The target is a deazaflavin-dependent oxidoreductase of the nitroreductase family, from Asanoa. Its site combines a cluster of arginines, an exposed strand, neighbouring loops and short helical stretches bearing aromatic side chains.

Target sequence: MAREATEIELTTIGRRTGQGHSIPVWFVREGKSTFLLPVGGANSQWYRNLRKNPTLKLGPTSAKARLITDRPTVDRVVEGFASKYGASDVNQYYPGVDVAVEVRDS

The starting design is a 91-residue minibinder: SEDEFFSELIKRFYEIRDKSIKYGEDEIEDDLIMMAIPRLKKKYPDVKGFKVEYTYDEENDIVIFRISAEKGSLELRMRGLSIFISVKRKN

Computed backbone of the complex, before any changes:
Amino acid sequence: MAREATEIELTTIGRRTGQGHSIPVWFVREGKSTFLLPVGGANSQWYRNLRKNPTLKLGPTSAKARLITDRPTVDRVVEGFASKYGASDVNQYYPGVDVAVEVRDS
Amino acid sequence: SEDEFFSELIKRFYEIRDKSIKYGEDEIEDDLIMMAIPRLKKKYPDVKGFKVEYTYDEENDIVIFRISAEKGSLELRMRGLSIFISVKRKN
């Protein structure tokens, strides 16, 4: 149950309100980085929040988003998600992925 | 059943909207919608042909989810804190 919902709490700053907005998201760790995928790609709400203000929290830890737009790197992140969560689910829930987000350890 | 699955999805989508309003959000988060769908689908293993499609209408700023199954589909359209839901039967 809890292990199957391997989610992390993402907090972004709302682009209209300036207030923190927290949601659970899927993630993949690779080395010292955590990678995130928005469901609607570049048009997802929290991705647009990060475009305006890249400050975020993953769980209790504050960090800064690195926005990924180059296709080869996005594809590699999607492969990591497919490996962790299953390719069928990833293809179904992320049908239009064109961006990713990297959060490096401080 | 498929009908029960769609009915419960509709209830969950309104619950997500209501929480977004309560917490002062400026729009409903796509990822909250997407996370709710497989959690609810697990309760309805008899639903077959399950598929989720996402579309963004950039001109009108409308996010569109289409959840399909064997006998019909459910379409969720959302903009900001407003949602519009329709169900369509294939028969």
């Amino acid at each position: 149950m809890a292990r199957e919902a391997t989610e992390i709490e993402l907090t972004t700053i709302g682009r209209r309100t300036g207030q923190g907005h927290s949601i659970p998201v899927w993630f993949v760790r690779e080395g010292k980085s955590t990678f995130l995928l928005p469901v609607g790609g570049a048009n997802s709400q929290w991705y647009r929040n990060l475009r305006k203000n890249p400050t975020l929290k993953l769980g209790p830890t504050s960090a800064k988003a690195r926005l990924i737009t180059d296709r080869p790197t996005v594809d590699r992140v999607v492969e990591g998600f497919a490996s962790k969560y299953g390719a069928s689910d990833v293809n179904q829930y992320y049908p239009g992925v064109d961006v990713a987000v990297e959060v490096r350890d401080s | 059943s498929e009908d029960e699955f769609f009915s419960e999805l509709i209830k969950r989508f309104y619950e997500i909207r209501d929480k977004s309003i309560k917490y002062g959000e400026d729009e409903i988060e796509d990822d909250l919608i997407m996370m709710a769908i497989p959690r609810l689908k697990k309760k309805y293993p008899d639903v077959k042909g399950f598929k989720v499609e996402y579309t963004y209408d950039e001109e009108n700023d409308i996010v569109i989810f289409r959840i399909s199954a064997e006998k019909g589909s459910l379409e969720l359209r959302m903009r900001g804190l407003s949602i519009f839901i329709s169900v369509k039967r294939k028969n």

An acidic binder loop, Glu25 to Glu29, meets the target's Arg15, Arg16, His21, Gln45 and Arg48. The binder's second helix runs past the target's Ile23, Trp26, Val39, Trp46 and Tyr93, while its first strand lies beside the target's Gly40, Asn43 and Tyr93.

Every structure and binding outcome here comes from computation rather than measurement. Each trial makes one or two replacements in the working design, the best binder up to that point.

## Trial 1: Positions 28 and 56

Can you tell whether I28N+Y56Q improves the binder's affinity for the target?

Prediction: No, affinity drops. Ile28, in the binder's loop, only grazes the target's Gln45, while Tyr56, on the first strand, rests against the target's Asn43. The variant cannot be placed reliably on the target, so its new contacts are unknown. Trading two bulky side chains for polar amides may remove useful packing, but neither replacement can be blamed alone. The starting design stays.

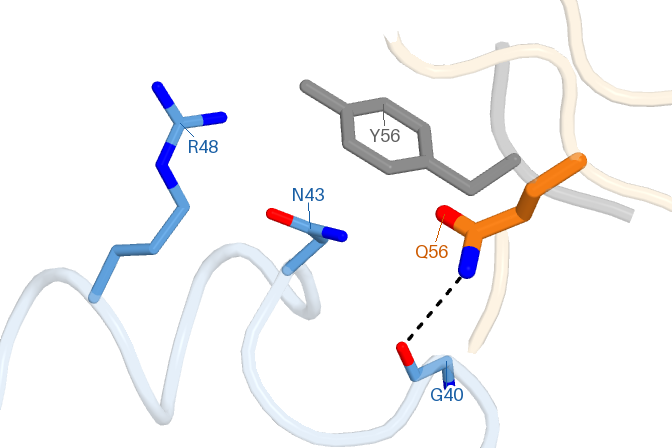
Y56Q, with the old side chain in gray, the new one in orange, and the target's Gly40, Asn43 and Arg48 in blue. Dashes in these pictures mark polar contacts in a single prediction; the description keeps to bonds found in a majority of the models.

## Trial 2: Position 38

Which label fits P38I: beneficial, detrimental or neutral?

Prediction: Beneficial. In the binder's second helix, proline and isoleucine both lie against the target's Tyr93. Isoleucine offers a larger hydrophobic surface and restores the backbone NH that proline lacks, so it may suit both the ring and the helix. The gain comes even though the binder's Phe50 loses touch with that tyrosine. P38I joins the working design.

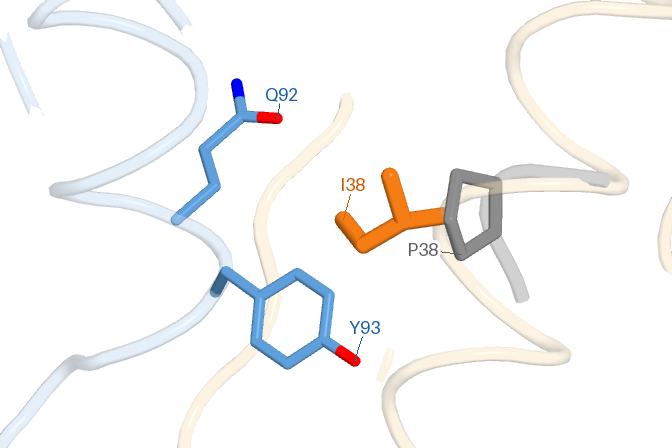
P38I beside the target's Gln92 and Tyr93.

## Trial 3: Positions 29 and 40

Does E29D+L40T make the binder hold the target better?

Prediction: No, binding stays about the same. The shorter Asp29 in the binder's loop keeps a hydrogen bond to the target's His21 and contact with its Ile23, but lets go of the target's Gln45 and Trp46. Position 40, in the second helix, has no lasting target contact as either leucine or threonine. Neither replacement is kept.

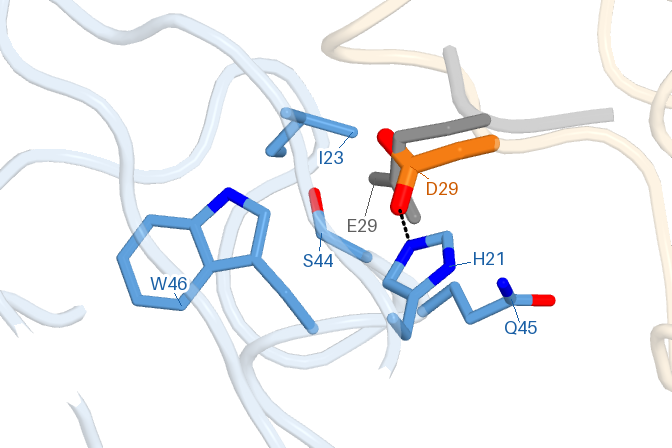
E29D among the target's His21, Ile23, Gln45 and Trp46.

## Trial 4: Positions 38 and 54

Does I38P+Y54R improve or worsen binding?

Prediction: It worsens it. The restored proline still meets the target's Tyr93. On the binder's first strand, Tyr54 covers the target's Gly40 and Pro95, whereas arginine reaches only the glycine. Undoing the favorable P38I could explain the drop by itself, so the cost of losing the aromatic ring is uncertain. The working design is unchanged.

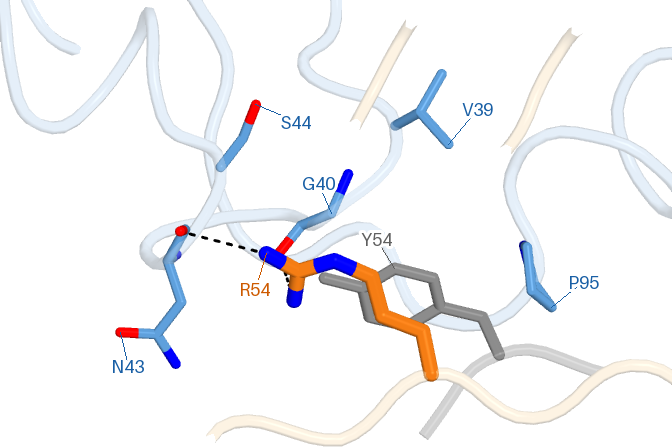
Y54R near the target's Gly40, Asn43 and Pro95.

## Trial 5: Positions 27 and 42

Does the E27Q+K42R variant bind less or more avidly than the working design?

Prediction: About equally avidly. The binder's Glu27 forms salt bridges from the loop to the target's Arg15 and Arg48. Neutral glutamine gives these up but forms a hydrogen bond to the target's Gln45, which may compensate. Neither lysine nor arginine at position 42, in the second helix, consistently reaches the target. The pair is set aside.

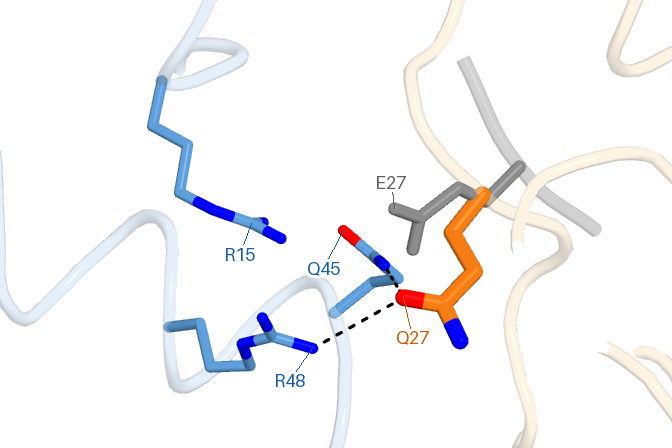
E27Q with the target's Arg15, Gln45 and Arg48.

## Trial 6: Positions 29 and 32

Does the E29D+L32E variant bind more tightly than the working design?

Prediction: Yes, far more tightly. The binder's Asp29 keeps the hydrogen bond to the target's His21, and Glu32, early in the second helix, lies against the target's Ile23 as leucine did. Elsewhere, the binder's Lys19 gains a hydrogen bond to the backbone of the target's Ser22, and the binder's Asp31 picks up the target's Pro38 and Ser44.

Glutamate can shield a hydrophobic neighbour with its methylene groups while leaving its charge in water, which may suit this spot. E29D was part of a neutral pair earlier, hinting at a role for L32E, but neither is isolated here. Both are carried forward.

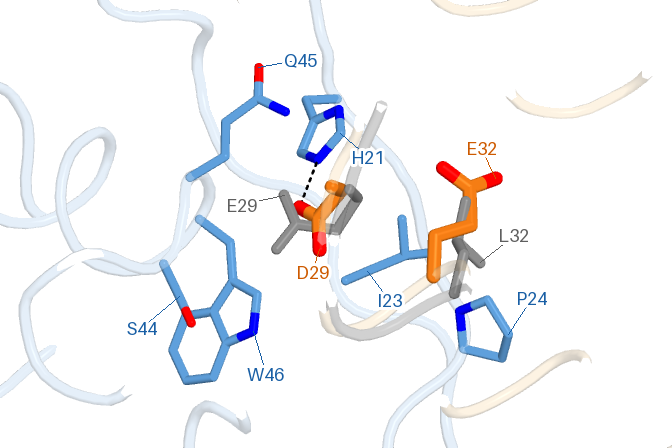
E29D+L32E beside the target's His21, Ile23, Gln45 and Trp46.

## Trial 7: Positions 32 and 38

Would you expect E32R+I38P to improve affinity?

Prediction: No, affinity drops sharply. The binder's Arg32 still touches the target's Ile23 and adds a hydrogen bond to the backbone of its Ser22. The binder's Ile38 now spans the target's Trp26 and Tyr93, but proline reaches only the tyrosine. The binder's Lys19, Met35 and Arg39 also lose contacts. Charge reversal and poorer helix packing may both contribute, and the pair is discarded.

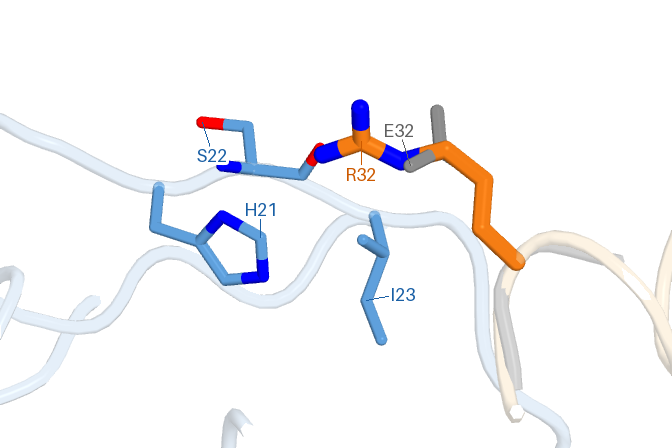
E32R alongside the target's His21, Ser22 and Ile23.

## Trial 8: Position 61

Is D61E beneficial, detrimental or neutral?

Prediction: Neutral. In this working design, neither acid at position 61, on the second strand, holds a persistent contact with the target. Lengthening the side chain while keeping its charge seems to matter little, although the binder's Arg39 stops resting against the target's Glu7. Aspartate stays.

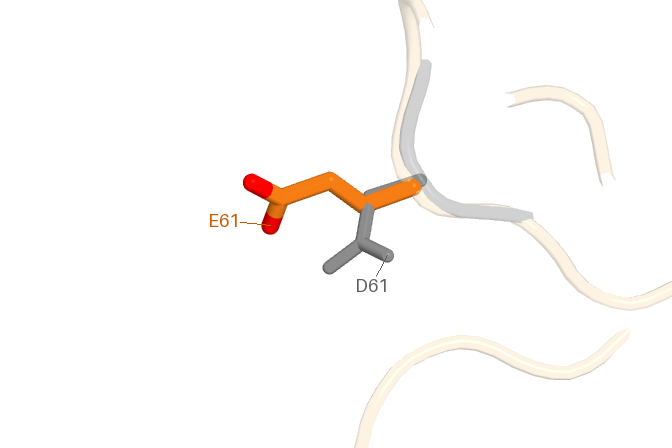
D61E, with no target residue close enough to be drawn.

## Trial 9: Position 52

Does V52S make the design bind better?

Prediction: No, it binds worse. Val52, on the binder's first strand, nestles against the target's Gln92 and Tyr93 and makes a backbone hydrogen bond to that glutamine. Serine preserves the bond but loses the packing, suggesting that this patch needs a nonpolar side chain too. Valine is retained.

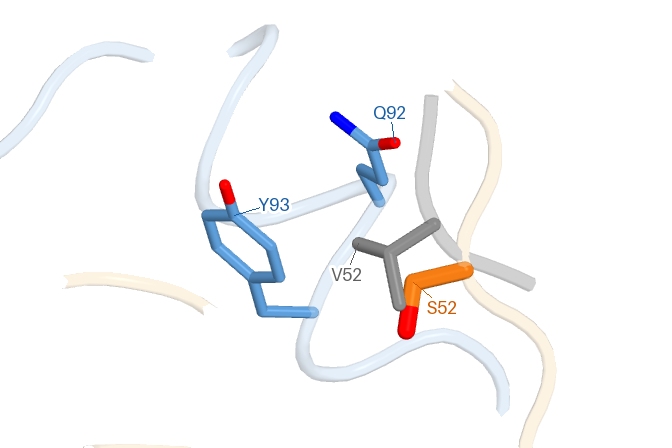
V52S next to the target's Gln92 and Tyr93.

## Trial 10: Positions 26 and 34

Can you tell whether D26E+M34W improves or worsens binding?

Prediction: It worsens it greatly. In the binder's loop, Glu26 keeps aspartate's salt bridges to the target's Arg15 and Arg16 and adds hydrogen bonds to the target backbone from Arg15 to Thr17. In the second helix, Trp34 touches the target's Val39 and Tyr93, as methionine did. However, the binder's Val52 loses its hold on the target's Gln92.

The bulky indole may push the neighbouring strand away, though the two effects cannot be separated. Extra hydrogen bonds do not guarantee a better design, and neither replacement is kept.

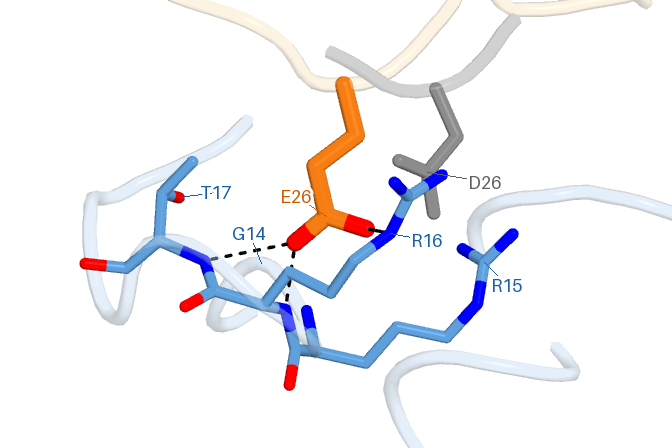
D26E by the target's Gly14, Arg15, Arg16 and Thr17.

## Trial 11: Positions 31 and 61

Will the D31G+D61E variant bind less or more avidly than the working design?

Prediction: More avidly. Asp31, near the start of the binder's second helix, forms hydrogen bonds with the target's Ser44, Trp46 and Val39 backbone. Glycine merely brushes the target's Ile23, Pro24 and Val39, yet the binder's Asp26 gains hydrogen bonds to the target backbone from Arg15 to Thr17.

D61E was neutral alone and still makes no lasting contact, so D31G is the likely cause. Removing the side chain may avoid the cost of burying a charge, or let the loop settle differently. Both replacements enter the working design.

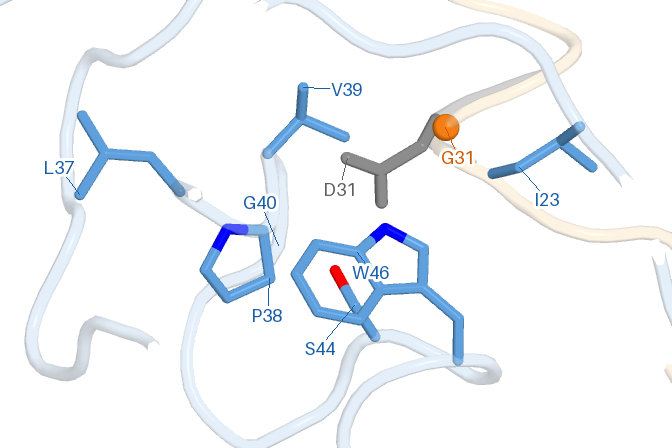
D31G amid the target's Ile23, Val39, Ser44 and Trp46.

## Trial 12: Position 29

Does the D29E variant grip the target more tightly than the working design?

Prediction: No, binding is weaker. Both acids at this loop position engage the target's His21, Ile23 and Trp46, and glutamate also reaches its Gln45. But the binder's Asp26 loses its newly gained hydrogen bonds to the target backbone. The longer side chain may shift the loop, a cost that could depend on its neighbours, since shortening it brought no evident gain in trial 3. Aspartate remains.

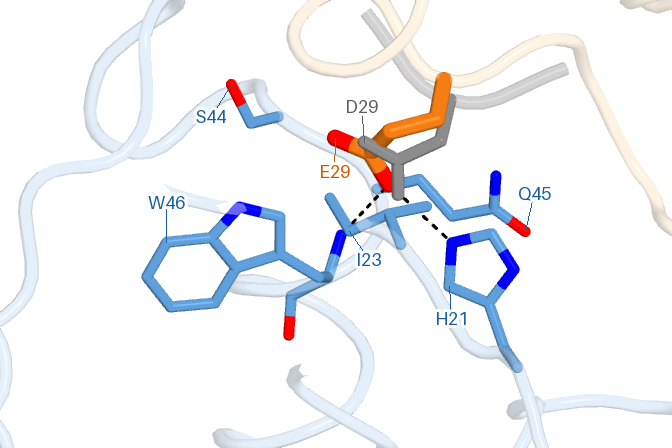
D29E facing the target's His21, Ile23, Gln45 and Trp46.

## Trial 13: Positions 25 and 56

Could E25L+Y56F improve the binder's affinity?

Prediction: No, affinity is steady. In the binder's loop, Leu25 trades glutamate's hydrogen bond to the target's His21 for nonpolar contact with that ring, while the binder's Asp29 loses the histidine. On the first strand, Phe56 meets the target's Asn43 as tyrosine did, so that contact seems not to need the hydroxyl. The working design stays as it is.

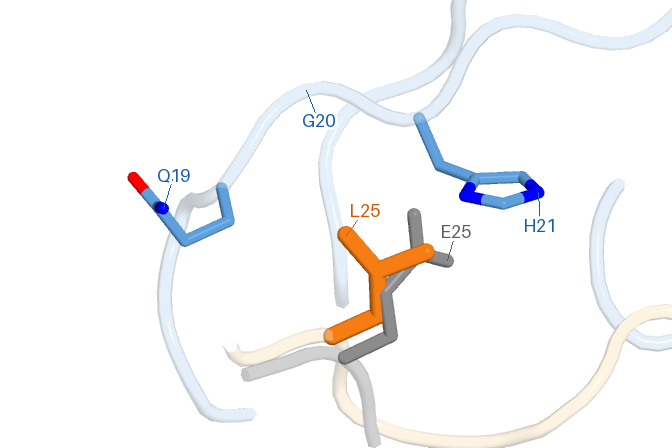
E25L near the target's Gln19, Gly20 and His21.

## Trial 14: Positions 32 and 63

How would you label E32D+V63W: beneficial, detrimental or neutral?

Prediction: Detrimental. The binder's shorter Asp32 still meets the target's Ile23. On the second strand, Val63 only skims the target's Gln45, whereas tryptophan leans on its Gly40 and Asn43. Nearby, the binder's Asp29 and Asp30 gain other contacts but stop packing against the target's Trp46 and Val39, respectively. Either replacement might drive this rearrangement, and both are dropped.

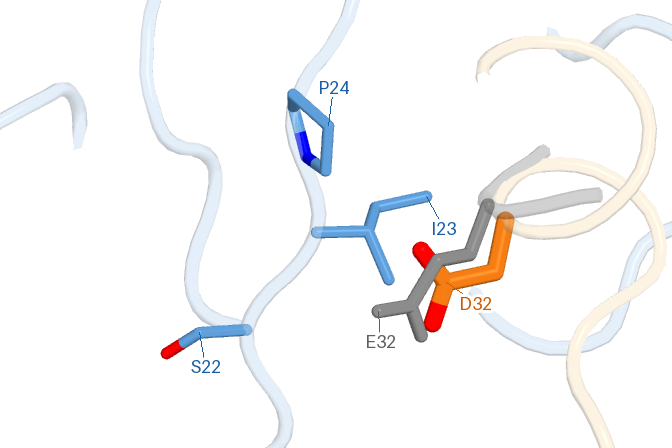
E32D beside the target's Ser22, Ile23 and Pro24.

## Trial 15: Positions 20 and 25

Does S20N+E25L make the design bind better?

Prediction: Yes, binding goes up. The binder's Leu25 again gives up the hydrogen bond to the target's His21, this time lying against both that ring and the target's Gln19. The binder's Glu27 gains a salt bridge to the target's Arg16, and the binder's Phe50 a backbone hydrogen bond to the target's Gln92.

Position 20, in the first helix, has no regular target contact before or after. Since E25L was neutral alongside Y56F, the partner replacement seems to matter, though the contacts do not explain how. S20N and E25L are both kept.

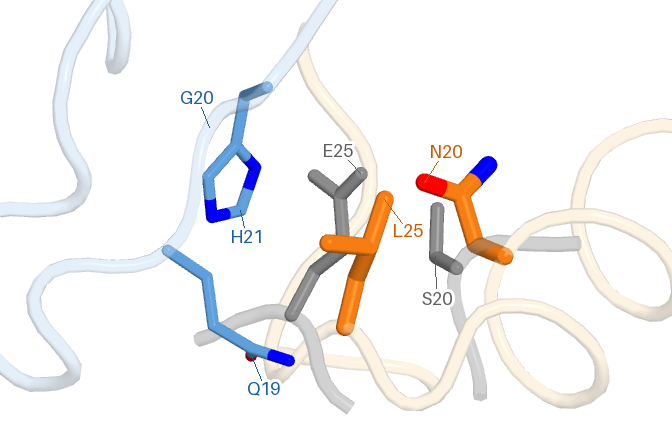
S20N+E25L with the target's Gln19, Gly20 and His21.

## Trial 16: Positions 24 and 30

Is binding improved or worsened by G24A+D30E?

Prediction: It is worsened. The binder's Gly24 makes a backbone hydrogen bond from the loop to the target's Gln19. Alanine loses it, and the binder's Leu25 also parts from that glutamine. In the second helix, Glu30 stays against the target's Val39 and Ser44, much as aspartate did. Glycine may permit a turn that alanine resists, but the longer acid could also contribute. Neither is adopted.

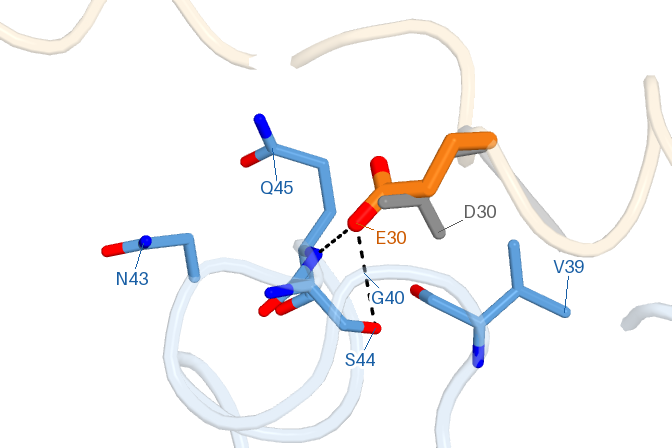
D30E among the target's Val39, Gly40, Ser44 and Gln45.

## What this target wants

The best design is the one from trial 15, predicted to bind far better than the start and with a confidently modelled interface. It carries S20N+E25L+E29D+D31G+L32E+P38I+D61E.

Final sequence: SEDEFFSELIKRFYEIRDKNIKYGLDEIDDGEIMMAIIRLKKKYPDVKGFKVEYTYDEENEIVIFRISAEKGSLELRMRGLSIFISVKRKN

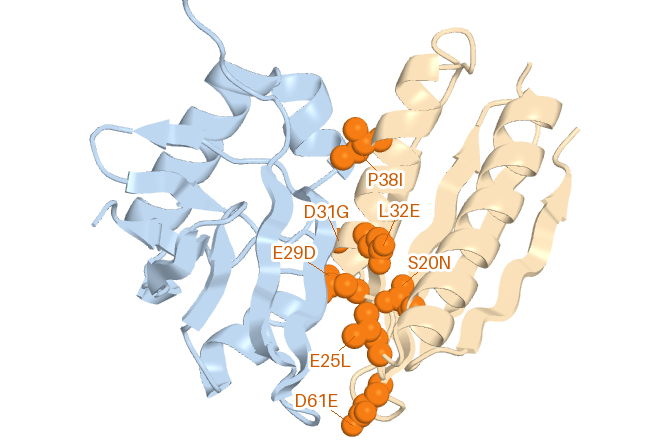
The whole final complex, with the target in pale blue, the binder in pale orange and the side chains that differ from the start as orange spheres.

The predictions favor a compact, acidic binder loop. Asp26 and Glu27 complement the target's Arg15 and Arg16, although glutamine appears tolerable at position 27. A short Asp29 fits by the target's Ile23 and Trp46, while Gly24 and Leu25 cover the target's Gln19 and His21.

In the binder's second helix, they favor Asp30 by the target's Ser44, glycine over aspartate at 31, and glutamate at 32 against the target's Ile23. The binder's hydrophobic Met34, Met35 and Ile38 cover the target's Trp26, Val39 and Tyr93, and the binder's Arg39 pairs with the target's Glu7. Beyond that helix, the binder's Phe50 and Val52 supply nonpolar packing and backbone hydrogen bonds around the target's Gln92 and Tyr93, with aromatic rings at binder positions 54 and 56 over the target's Gly40 and Asn43.

The clearest predicted liabilities in the binder are proline at 38, serine at 52 and, once Gly31 and Glu32 are present, glutamate at 29. Paired replacements also argue, less directly, against enlarging positions 24, 26, 30, 34 or 63, placing arginine or aspartate at 32, or removing the rings at 54 and 56.